Interviewer: A tryptophan sits beside a tyrosine in a helix at this site on our target, a nucleotidyltransferase domain-containing protein from the DPANN group.

The target's sequence is: MVQKTAQIKNLELATKFKKKIGKSIDLDRFILFGSRAGSGFRQDSDFDLLIISKDFEKIPWYKRAGRFYLMWDEDYPLEILCYTPEEIERRKGKVGIISEAMQKGVEI

The starting design, an 82-residue minibinder, is: ESFIERIIRELAKIVKSPRQARKLVQFIRHLSRTAKKIREEFARESGGSDDEEAEEEIKDALESLANEFKIFIRKENAEENQ

Predicted complex (target, then binder):
Amino acid sequence: MVQKTAQIKNLELATKFKKKIGKSIDLDRFILFGSRAGSGFRQDSDFDLLIISKDFEKIPWYKRAGRFYLMWDEDYPLEILCYTPEEIERRKGKVGIISEAMQKGVEI
Amino acid sequence: ESFIERIIRELAKIVKSPRQARKLVQFIRHLSRTAKKIREEFARESGGSDDEEAEEEIKDALESLANEFKIFIRKENAEENQ
Repeated sequence: MVQKTAQIKNLELATKFKKKIGKSIDLDRFILFGSRAGSGFRQDSDFDLLIISKDFEKIPWYKRAGRFYLMWDEDYPLEILCYTPEEIERRKGKVGIISEAMQKGVEI
Repeated sequence: ESFIERIIRELAKIVKSPRQARKLVQFIRHLSRTAKKIREEFARESGGSDDEEAEEEIKDALESLANEFKIFIRKENAEENQ
């Protein structure tokens, strides 16, 4: 019961953040992955987010996430991955963090 | 003092609240991960011989990111004065 309550909080925090950033970009997909998408996380575990938007197409990769880090008001470590739908499609079938996020993550 | 350390010191000077300090901590991790990814990309392309070129690109990226943080904090501070 306590683990399920903590998992619900993770989903609520991720959903709140999705709504906040969705005011500034057109989201194609938003995925919570890593340990906080499941039950094996600690209080100091990262929130791992995969944000997919066509709006990133003309933005250098290192400039995509900055403002989103600034919009995060929670006291948990955060890691954000930002890709276009086309970039995700090209990575389809490849081993790595993107494949793991797409297969095992929770879409919000 | 390294380049990224100088940037971090400059950003810390404009932070005025614990909330802003927490944002800076997250942003420092983003700066560090960005620098690491740029170095990895150059190492893969050149076989590890382009350190100077990688460092120039890191400098430009980190300055751009630092400016983003400064603009955000300055805007936040101005709104608190109203």

What kind of evidence do we have?

Designer: The structures and every shift in binding are computed, and none is confirmed by measurement. Each round mutates the binder and compares it with the current lead, the best design so far.

Interviewer: Should H30F/R33G be considered a downgrade from the starting design?

Designer: No, it is predicted to be essentially a lateral move. In the binder's second helix, glycine gives up R33's hydrogen bonds to target Y69 and the L78 backbone. Meanwhile, F30 keeps histidine's contact with target Y69 and reaches A65 and G66, and binder S64 gains a hydrogen bond to target K63. Gains may offset losses, and the starting design stays.

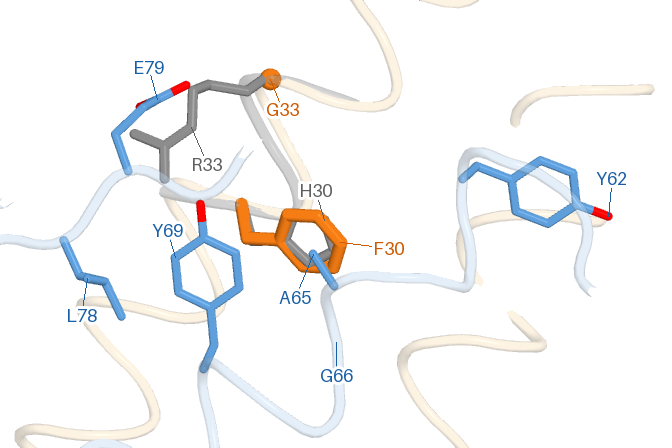
H30F/R33G near target Y62, A65, G66, Y69, L78 and E79, with old side chains gray, new ones orange and target residues blue. Dashes in these pictures mark polar contacts in a single prediction; the text counts only contacts that most of the models share.

Interviewer: True or false: the F69L variant and the current lead bind about equally.

Designer: False; the variant is predicted to bind worse. From the third helix, either side chain touches target L70, but the smaller leucine may cover it less well than an aromatic ring. Binder T34 also loses contact with target Y62.

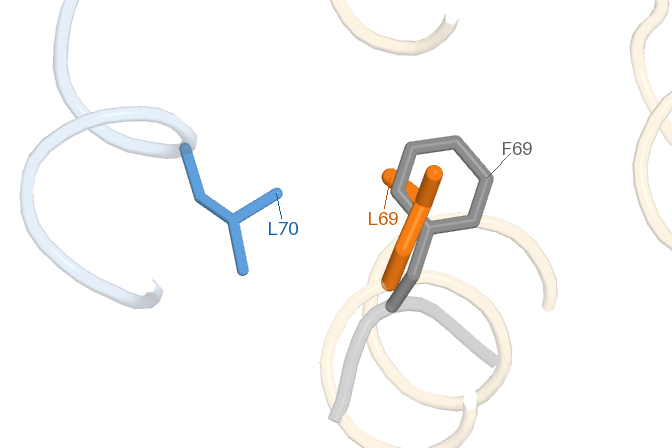
F69L beside target L70.

Interviewer: Does I38W reduce binding?

Designer: No, modelled binding holds. Isoleucine in the second helix rests against target W61, and tryptophan reaches Y62 too. Binder T34 loses that same tyrosine, so the added bulk may simply trade one contact for another. The mutation is not kept.

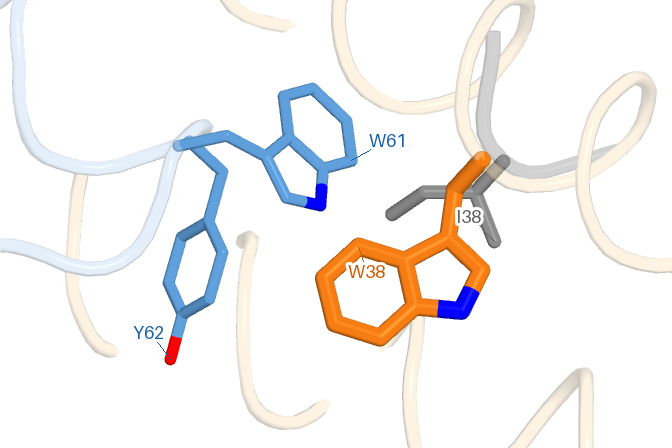
I38W with target W61 and Y62.

Interviewer: Would R22S/K37E be a step down from the current lead?

Designer: Yes, a large one in the predictions. Both sit in the second helix. Serine scarcely reaches target D75, which R22 lies against, while E37 still meets target W61. Binder N-terminal-side contacts thin further as Q26 loses target P77. Making the binder more negative may suit this acidic site poorly, but neither mutation is tested alone.

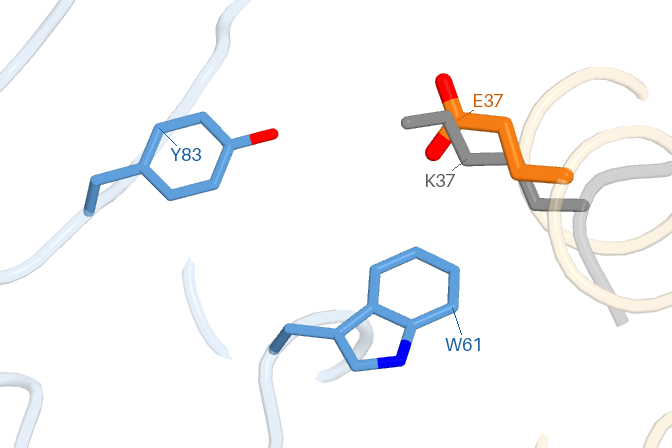
K37E near target W61 and Y83.

Interviewer: Suppose I claim R29V leaves binding about the same. True or false?

Designer: False; computed binding is weaker. Arginine in the second helix forms a salt bridge with target D46, whereas valine, short and uncharged, finds no lasting partner. That probably contributes, along with lost contacts from binder Q26 to target P77 and binder T34 to target Y62.

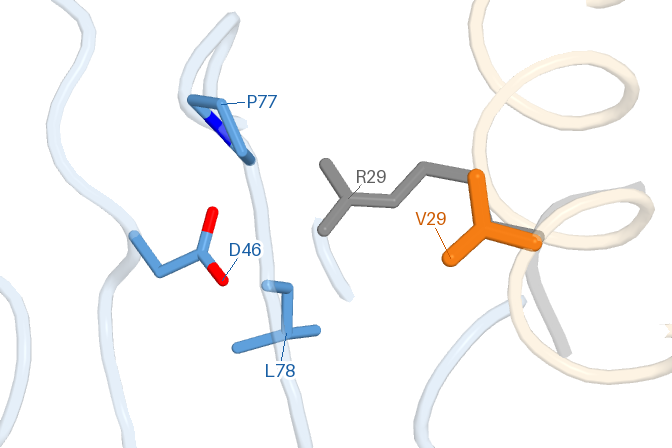
R29V with target D46, P77 and L78.

Interviewer: Does H30G/L65V weaken binding?

Designer: Yes, predicted binding falls sharply. Beforehand, H30 in the second helix leans on target Y69, and L65 in the third only grazes target Y62. The variant cannot be placed reliably, so there are no new contacts to interpret. Both replacements favor helices less, which might unsettle the binder.

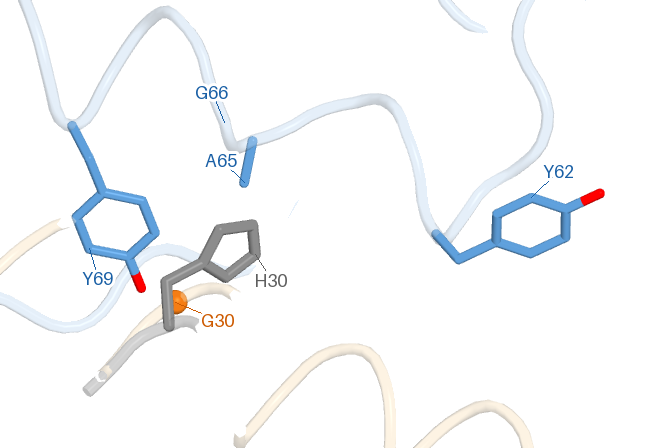
H30G near target Y62, A65, G66 and Y69.

Interviewer: Should we count K23L/F72L as a downgrade?

Designer: Yes, a severe one is predicted. K23, in the second helix, hydrogen-bonds to the target backbone at L70 and W72 and pairs with D73. Leucine can do neither and merely touches L70. In the third helix, binder L72 retains phenylalanine's contact with target L70. I suspect the lost lysine bonds, though the pair does not isolate them.

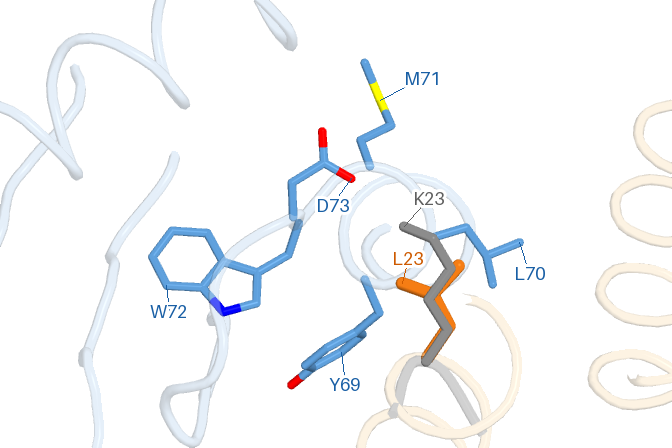
K23L alongside target Y69, L70, M71, W72 and D73.

Interviewer: The claim is that the Q26N variant and the current lead bind about equally. True or false?

Designer: False; it is predicted to bind better and becomes the current lead. This second-helix amide hydrogen-bonds to the target backbone at Y76 and L78, where a loop runs into a strand. Asparagine, one carbon shorter, keeps those bonds and the P77 contact while also settling against L78. The fit seems snugger, even though binder T34 loses target Y62.

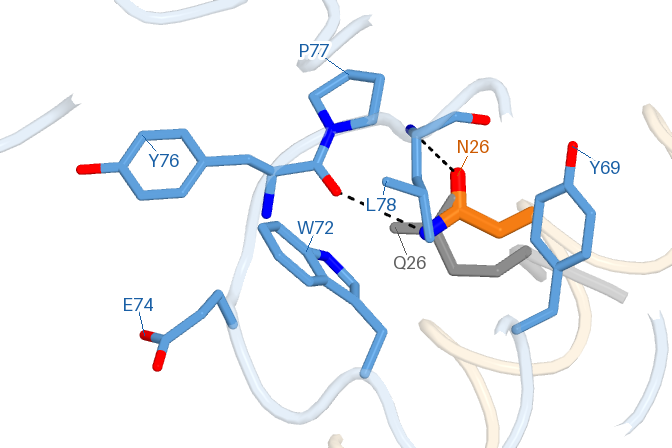
Q26N among target Y69, W72, Y76, P77 and L78.

Interviewer: With N26 in place, does R22K/F27T reduce binding?

Designer: Yes, it is expected to. Lysine preserves arginine's salt bridge to target D75, but threonine only brushes target Y69 and L70, where F27 lies across G66 and L70. Neighboring binder N26 also loses its bond to target Y76 and its contact with P77. Glycine leaves room on a helix surface that a ring can fill, so F27T is the likelier cause, although it is not tested separately.

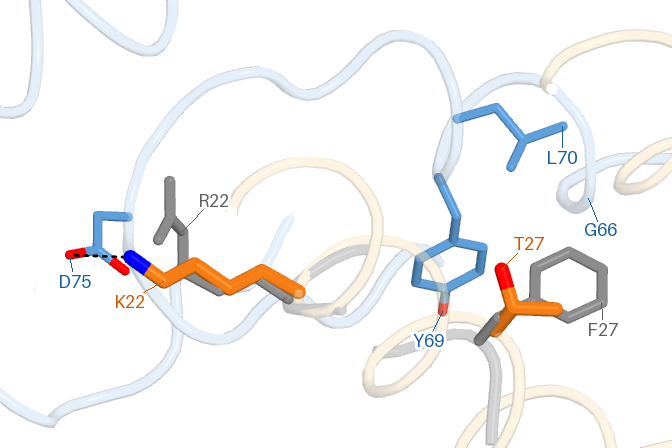
R22K/F27T with target G66, Y69, L70 and D75.

Interviewer: Is T34P a downgrade from the current lead?

Designer: Yes, a large predicted downgrade. The residue's contact shifts from target W61 to Y62. Binder H30 gains contacts, but binder R33 stops resting on target E79, and binder E68 loses target G66 and R67. Proline lacks the backbone hydrogen a helix needs, so it plausibly distorts the second helix.

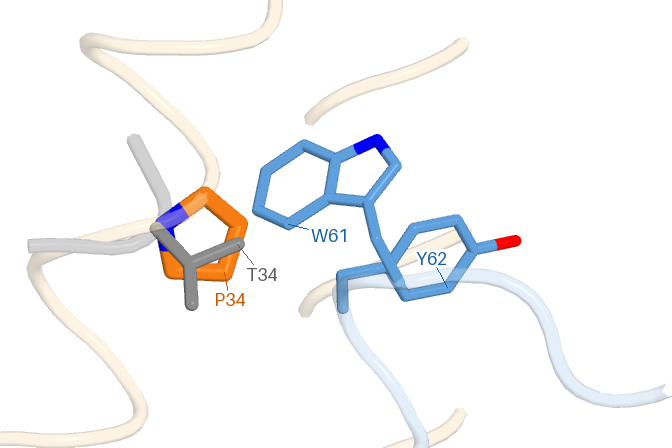
T34P beside target W61 and Y62.

Interviewer: True or false: N26W makes little difference to binding.

Designer: False; modelled binding is far worse. Tryptophan lies against target Y76 and P77 but forms neither of asparagine's backbone hydrogen bonds. A broad ring appears to be a poor substitute for a small amide that can both donate and accept them.

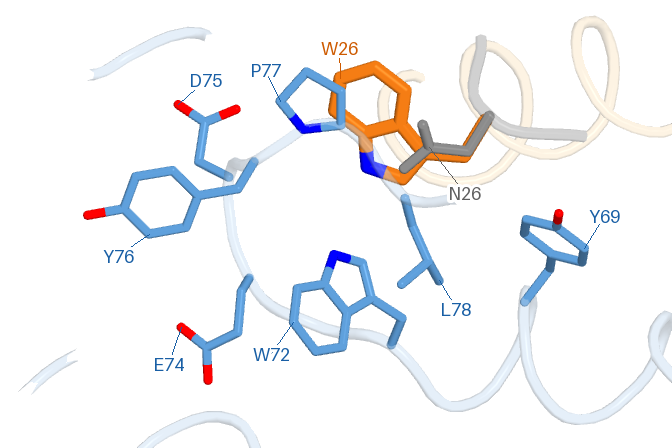
N26W near target W72, Y76, P77 and L78.

Interviewer: Does N26Q/S64E lower binding?

Designer: Yes, the prediction is lower. Glutamine keeps the backbone bonds but loses the close fit against target P77 and L78. In the third helix, S64 hardly reaches the target, while glutamate adds a hydrogen bond to target Y62 and a salt bridge to K63. Those attractive contacts apparently cannot make up for undoing Q26N.

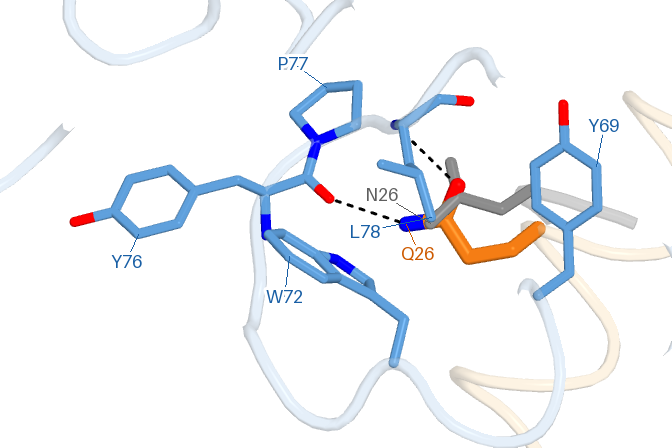
N26Q with target Y69, W72, Y76, P77 and L78.

Interviewer: Would you call F72V a downgrade?

Designer: No, the predictions make it a sideways move, and the current lead stays. Valine still touches target L70, suggesting that this third-helix position does not need a ring. Binder K23 loses its bond to target W72, and binder E68 loses target G66 and R67, without evident cost.

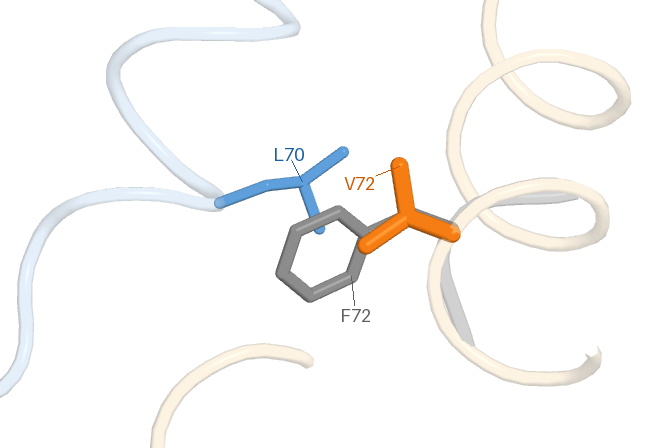
F72V next to target L70.

Interviewer: I claim the N26R variant binds about as well as the current lead. True or false?

Designer: False; it is expected to bind worse. Arginine hydrogen-bonds to the target backbone at W72 and E74 instead of Y76 and L78. Its length probably carries it past asparagine's partners, and the substitute bonds seem less useful.

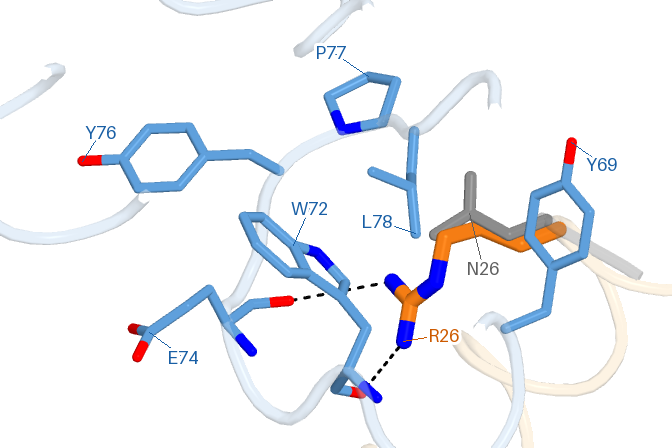
N26R among target W72, E74, Y76, P77 and L78.

Interviewer: Does I38T/A61R reduce binding?

Designer: No, it increases predicted binding, and both mutations join N26 in the current lead. Threonine largely withdraws from target W61, while arginine in the third helix meets target Y62, as alanine does. Elsewhere, binder R29 gains a salt bridge to target E79, and binder H30 gains a bond to the target's Y62 backbone and contact with A65. Binder R33 loses its bond to target Y69. The second helix may sit better overall, but neither mutation can take the credit alone.

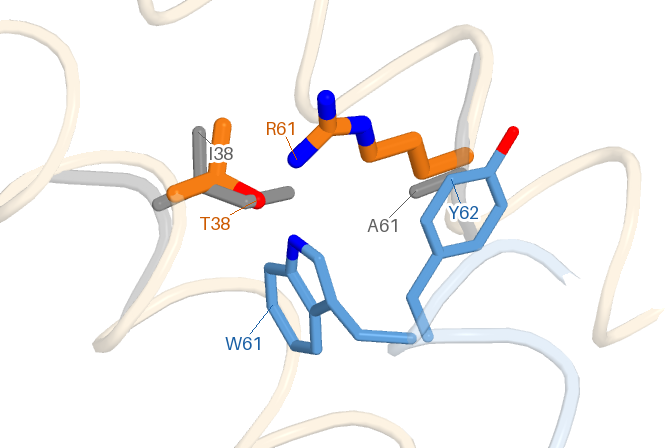
I38T/A61R with target W61 and Y62.

Interviewer: Should N26D/F69D be considered a downgrade?

Designer: Yes, the computed drop is steep. D26 keeps the bond to target L78 but loses Y76 and P77, consistent with aspartate lacking the amide's hydrogen donor. Binder D69 abandons target L70, and binder F27 loses target G66 and L70 too. A charge probably suits that nonpolar patch badly, though either mutation could contribute.

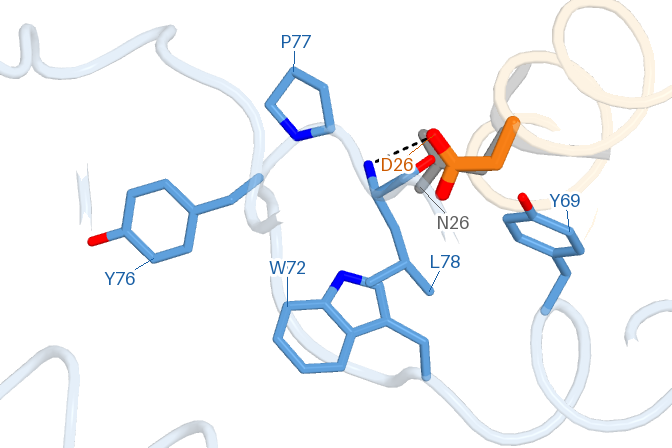
N26D near target Y69, W72, Y76, P77 and L78.

Interviewer: Which design comes out best overall?

Designer: The one carrying Q26N/I38T/A61R. It is predicted to bind far better than the start, with a confidently modelled interface.

Its sequence is: ESFIERIIRELAKIVKSPRQARKLVNFIRHLSRTAKKTREEFARESGGSDDEEAEEEIKDRLESLANEFKIFIRKENAEENQ

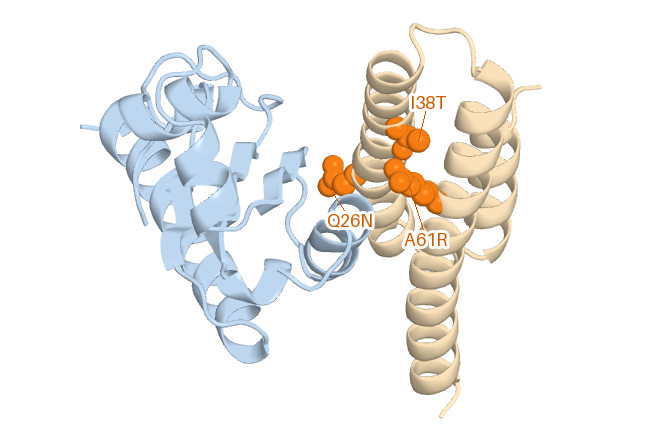
The whole final complex, with the target pale blue, the binder pale orange and side chains that differ from the start as orange spheres.

Interviewer: So what does this target want from a binder?

Designer: The predictions favor a small amide at binder position 26, bonded to the target backbone at Y76 and L78. Asparagine does better there than glutamine, arginine or tryptophan. Along the same helix, they favor positive side chains facing the target's acids: binder R19 and K23 toward D73, R22 near D75, R29 toward D46 and E79, and R33 toward E79. Of those, only R29 is tested alone.

They also favor nonpolar cover for target L70, with rings at binder positions 27 and 69, while position 72 tolerates valine. Binder H30, T34 and K37 line the target helix from W61 to Y69, and binder T38 and R61 help as a pair. What they argue against is proline within the second helix and the loss of R29's salt bridge, and, less certainly because the mutations come paired, glycine at binder position 30 or acids at 26, 37 and 69.